The target was a bacterial ABM domain-containing protein.

Target sequence: MTITKRVTFIAKEGDEAKMKELLTAMVIPSKAEDGCILYDIYQYENNPRKFMAVETWRDEVALDGHKASAHYAVYKSSYEPFCDSKYSDELEILG

Starting nanobody (VHH), numbered sequentially along the chain: QVQLQESGGGLVQPGGSLRLSCAASGTTISLPMMGWYRQAPGKERELVASIISPSLTKYAESVEGRFTISRDNVKNTLYLQMNSLKPEDTAMYYCRDFNSGSWGQGTQVTVSS

Computed backbone of the complex, before any changes:
Amino acid sequence: MTITKRVTFIAKEGDEAKMKELLTAMVIPSKAEDGCILYDIYQYENNPRKFMAVETWRDEVALDGHKASAHYAVYKSSYEPFCDSKYSDELEILG
Amino acid sequence: QVQLQESGGGLVQPGGSLRLSCAASGTTISLPMMGWYRQAPGKERELVASIISPSLTKYAESVEGRFTISRDNVKNTLYLQMNSLKPEDTAMYYCRDFNSGSWGQGTQVTVSS
């Protein structure tokens, strides 16, 4: 069963560009992973501080591989100084 | 497949300087997330410096203020300028592409009188 996640980030005021750079840097390496079906990063048009990642992974093994990747480790250790809040949801694909 | 080749290591006196280079090939796009690691004898490989994004760099506390990571996107080459070198900086230095997880072969830095 595929795993679909949405991750929302609220950048600290003034750190929007740094958050954008960090999240954008994740796109190419994440899409290249085995088992990555979808990996897209969005910035809200009406709120430059707000970003969303939507990810779909083939299975739990693929998602675990993503969390063990070098690029994930760098992102994970780097985003907090620019981030007011981060939260995620698991989603079921309807169509 | 990304291929990485380090150069610029050698023997240097305490207080001296070296500049390491890492030439990256095998990619059509210059990937921003790269870094330098080092491994001293009997120790685990440790992150020394990384470029996380075009404006974001990160350094290990032990080298901050002495080492500078930089990148030439035209030459697709990552650099590590190492100043005020100390005997404890002696290690094999490795370049890493965080996208693929690929490592270079390493270049030896030895700081000794």

Every structure and outcome reported here was computed rather than measured.

## Design 1

The predicted result of L31→R + K58→L was an improvement. In CDR2, K58 had hydrogen-bonded to the backbone of target S77, whereas leucine packed against target F82, a suitably nonpolar partner. Position 31, in CDR1, made no steady contact before or after. Binder L56 traded target F82 for E21, R96 gained target A70, I52 lost target V74, and F98 lost a hydrogen bond to target H71. Neither edit was isolated, and both were carried forward in the new parent, the running best.

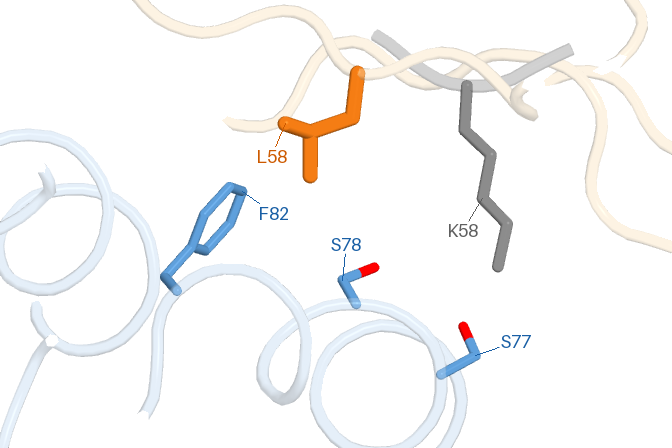
K58→L near target S77, S78 and F82, with the old side chain gray, the new one orange and target residues blue. Only one of the repeated predictions is pictured each time, with dashes for its possible hydrogen bonds; the text follows the consensus of the predictions, so the two can differ.

## Design 2

G101→E was predicted to reduce affinity. This CDR3 glycine had only grazed target A70, and the variant could not be placed confidently on the target. A charged side chain may have fitted poorly there, or the loop may have needed glycine's flexibility.

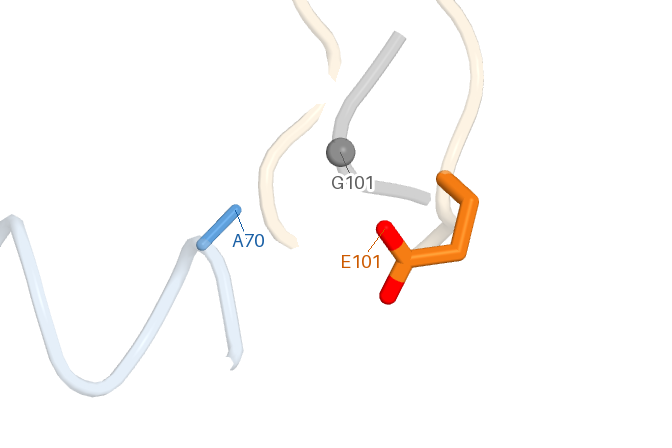
G101→E beside target A70.

## Design 3

With P32→N + F98→Y, the modelled complex was weaker. P32, in CDR1, had no steady contact in the parent, while F98, in CDR3, lay against target A70 and V74 and shared a backbone hydrogen bond with H71. The variant's position was uncertain, and the loss could not be assigned to either edit.

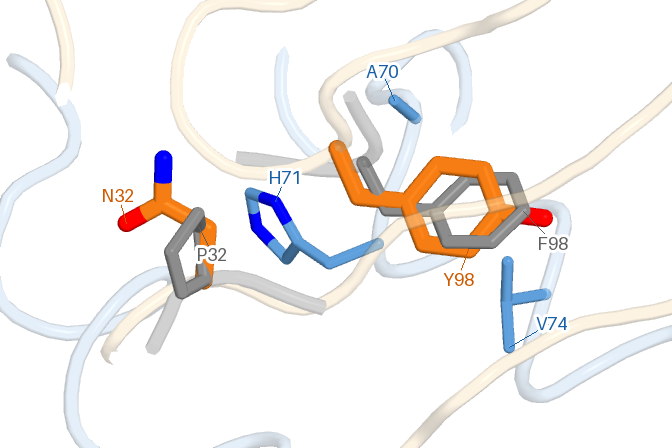
P32→N + F98→Y with target A70, H71 and V74.

## Design 4

P54→K amounted to a neutral change in the prediction. Neither residue held a steady target contact from this CDR2 position, which probably explained the tolerance. The parent was kept.

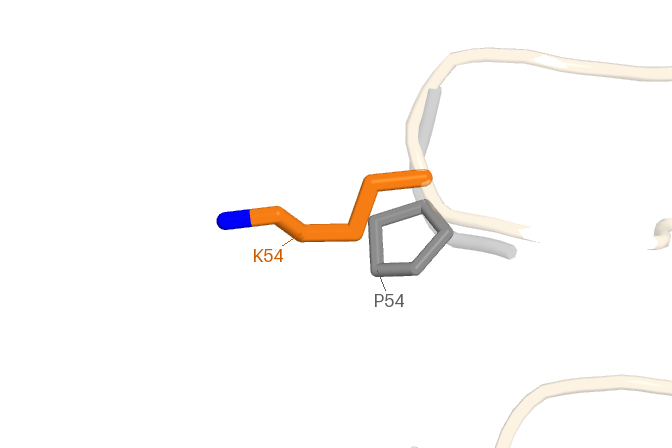
P54→K, with no target residue near enough to be drawn.

## Design 5

I52→V + G101→L sharply reduced the predicted affinity. Binder I52 had rested against target L22, and G101 had just brushed target A70. No reliable binding geometry emerged. Valine may have shortened a useful hydrophobic contact, or leucine crowded CDR3, or both.

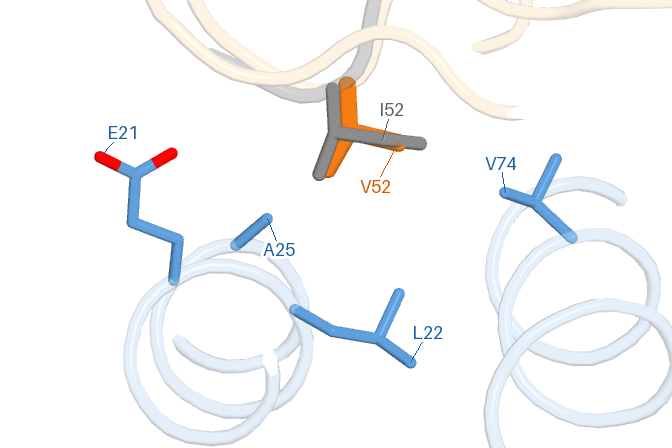
I52→V among target E21, L22, A25 and V74.

## Design 6

When S53→K was introduced, the predicted complex was much weaker. The CDR2 serine had hydrogen-bonded to target E21, and the lysine variant found no dependable position. Although lysine can pair with glutamate, its length probably did not suit such a close approach.

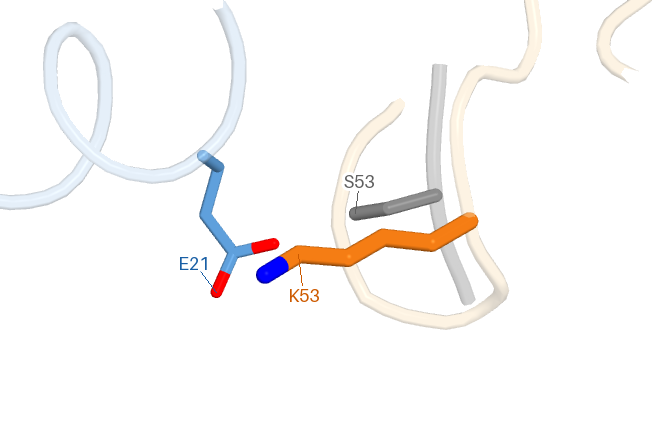
S53→K near target E21, with the variant laid onto the parent's pose.

## Design 7

For M33→F, the computed outcome was a large improvement. In CDR1, methionine had contacted target A25 and H71; phenylalanine kept both and added V74. A broad, rigid ring plausibly covered this largely nonpolar helical surface better than a flexible chain. Binder S53 gained packing against target E21, while S55 lost its side-chain hydrogen bond to that residue. F98 gave up its contact with target A70 and its backbone bond to H71, so the gain came despite lost polar interactions. This design became the parent.

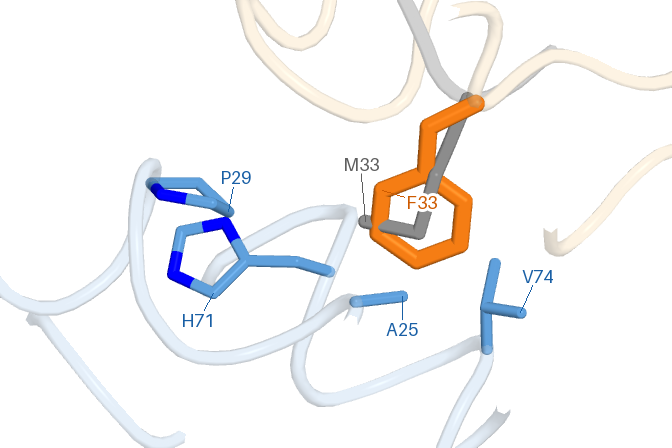
M33→F against target A25, P29, H71 and V74.

## Design 8

The S53→K + L56→H variant was expected to bind far less well. Binder S53 had both hydrogen-bonded to and packed against target E21, and L56 had lain along target K18 and E21. The model could not settle on a placement. S53→K had already been damaging alone, so histidine's effect remained unknown.

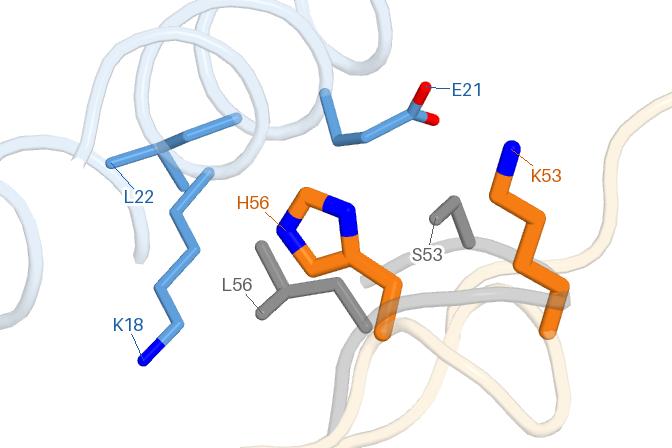
S53→K + L56→H near target K18, E21 and L22, overlaid on the parent's pose.

## Design 9

Introducing I52→F + L58→W greatly weakened the modelled complex. Binder I52 had contacted target L22, and L58 had contacted target F82. Both replacements were hydrophobic, yet the variant had no well-defined position, suggesting that one or both rings were too bulky.

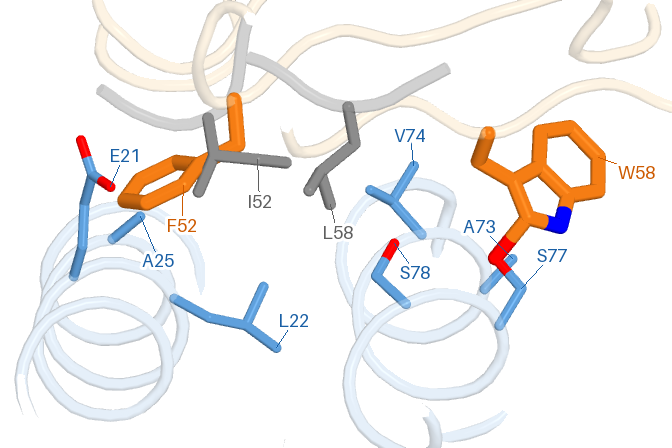
I52→F + L58→W near target L22, A25, V74 and S77.

## Design 10

In the prediction, L56→Y + N99→K was a major setback. Binder L56 had packed against target K18 and E21, while N99, in CDR3, had only skimmed target P29 and H71. Without a reliable complex, the effects of the larger ring and the added charge could not be distinguished.

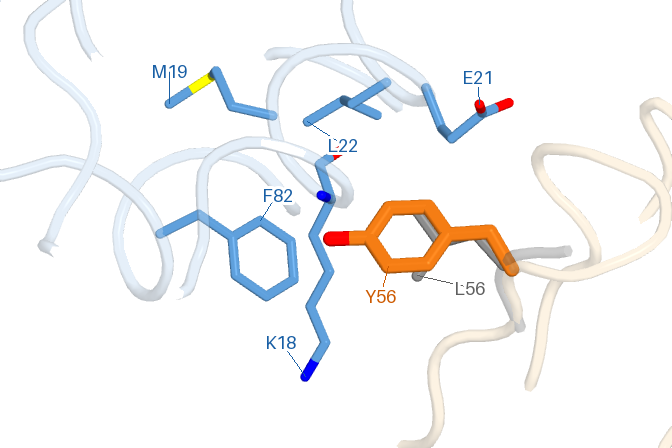
L56→Y near target K18, E21, L22 and F82, laid onto the parent's pose.

## Design 11

R96→M + F98→Y enhanced the predicted affinity. In CDR3, R96 had packed against target A70, which methionine touched only lightly. F98 had contacted just target V74, whereas tyrosine spanned A70, H71 and V74. In CDR2, I52 regained target V74 and L56 picked up target L22 and F82, although L58 lost F82.

Wider aromatic coverage and removal of a charge could each have helped. Tyrosine had also appeared in design 3, with a different partner edit and parent, so its value may have depended on context. Both edits passed into the new parent.

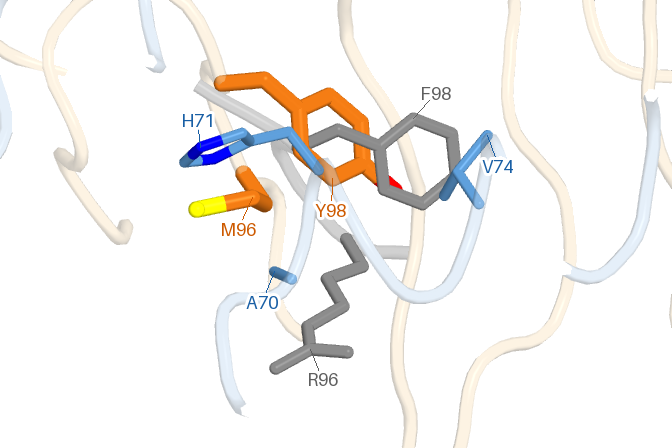
R96→M + F98→Y with target A70, H71 and V74.

## Design 12

With P54→H, the computed complex was essentially no different. The binder's proline had grazed target E21, and histidine made no lasting contact. As with lysine, the position appeared peripheral, and the parent was retained.

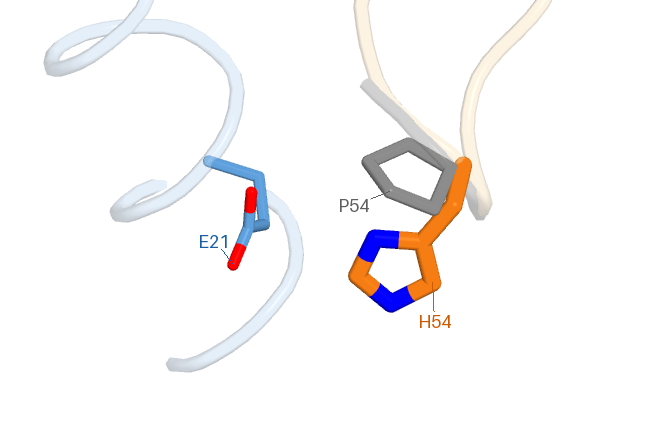
P54→H near target E21.

## Design 13

F33→V + Y98→F proved a large predicted setback. Binder F33 had covered target A25, P29, H71 and V74, beside Y98 on target A70, H71 and V74. The variant could not be positioned reliably. Since earlier parents had tolerated F98, the small valine was the likelier cause, although it was not tested alone.

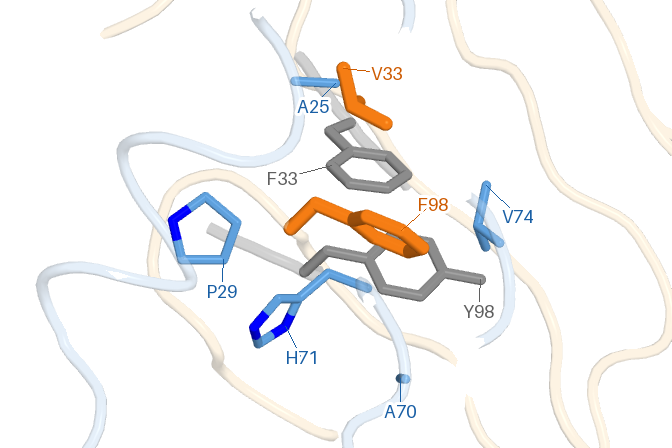
F33→V + Y98→F with target A25, P29, A70, H71 and V74.

## Design 14

Modelled affinity fell steeply with F33→R + S50→Y. The pair replaced the ring covering target A25, P29, H71 and V74, and enlarged a CDR2 serine lying against V74. No convincing arrangement was found. A charge on this patch, crowding by tyrosine, or both may have been responsible.

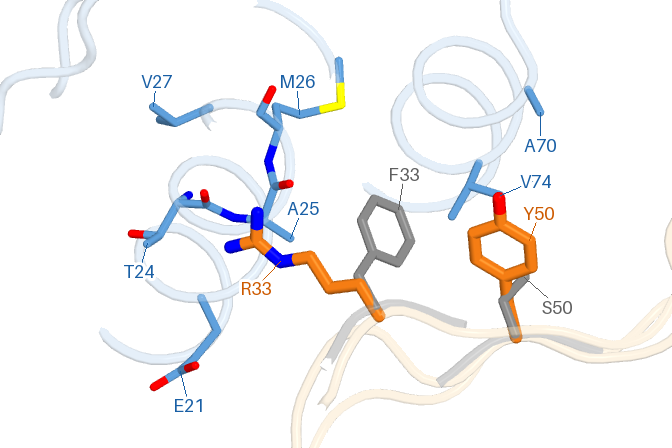
F33→R + S50→Y near target T24, A25, A70 and V74, overlaid on the parent's pose.

## Design 15

Once S53→K + Y98→G was introduced, predicted binding was much weaker. Binder S53 had packed against target E21, and Y98 against target A70, H71 and V74. The variant's placement was unresolved. Glycine removed the entire ring, but the already unfavorable lysine obscured what that cost.

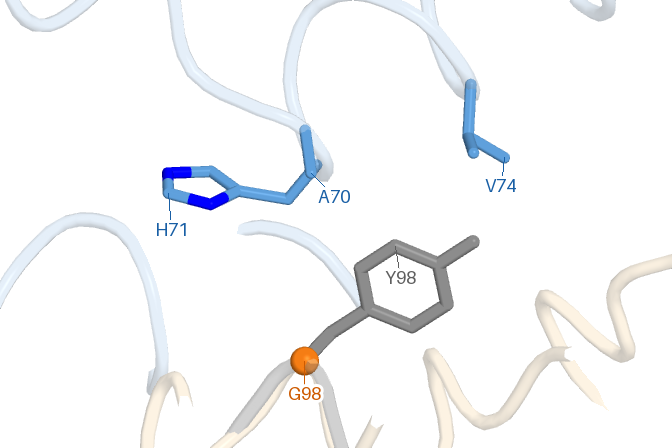
Y98→G beside target A70, H71 and V74, laid onto the parent's pose.

## Design 16

The computed result of I52→S + Y98→I was a severe setback. Binder I52 had bridged target L22 and V74, while Y98 covered target A70, H71 and V74. The variant lacked a trustworthy binding geometry. Both edits shrank side chains, and serine added polarity, so lost hydrophobic packing at either site was a plausible cause.

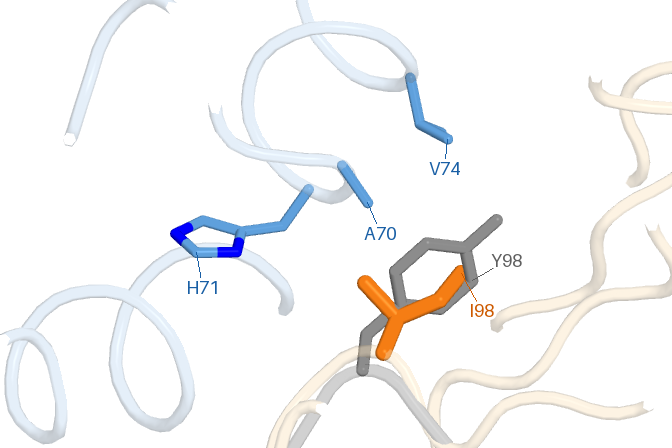
Y98→I beside target A70, H71 and V74, overlaid on the parent's pose.

## What the predictions favored

Design 11 was the best overall, carrying L31→R + M33→F + K58→L + R96→M + F98→Y. It was predicted to bind far better than the starting nanobody, and its interface was modelled with confidence.

Final sequence: QVQLQESGGGLVQPGGSLRLSCAASGTTISRPFMGWYRQAPGKERELVASIISPSLTLYAESVEGRFTISRDNVKNTLYLQMNSLKPEDTAMYYCMDYNSGSWGQGTQVTVSS

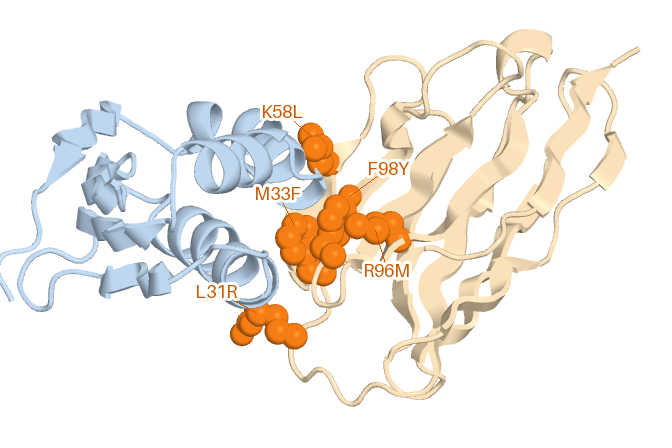
The final complex, with the target pale blue, the binder pale orange and side chains that differ from the start shown as orange spheres.

The predictions favored closely fitted, largely nonpolar packing on the target's helices. Binder F33 covered target A25, P29, H71 and V74, and was the only gain traced to a single edit. A second aromatic, Y98, covered target A70, H71 and V74. Medium-sized aliphatic residues in CDR2 extended the surface, with I52 on target L22 and V74, L56 on L22 and F82, and L58 on V74 and S77. Small serines at binder positions 50 and 53 fitted against target V74 and E21, respectively. Binder R31 and N99 also contacted target T24 and I28, respectively, while position 54 accepted lysine or histidine without benefit.

The clearest edits to avoid were S53→K and G101→E, each unfavorable alone in the predictions. Evidence from paired edits argued more tentatively against small or charged residues at 33, loss of the ring at 98, resizing I52, and bulky aromatics at 50, 56 or 58.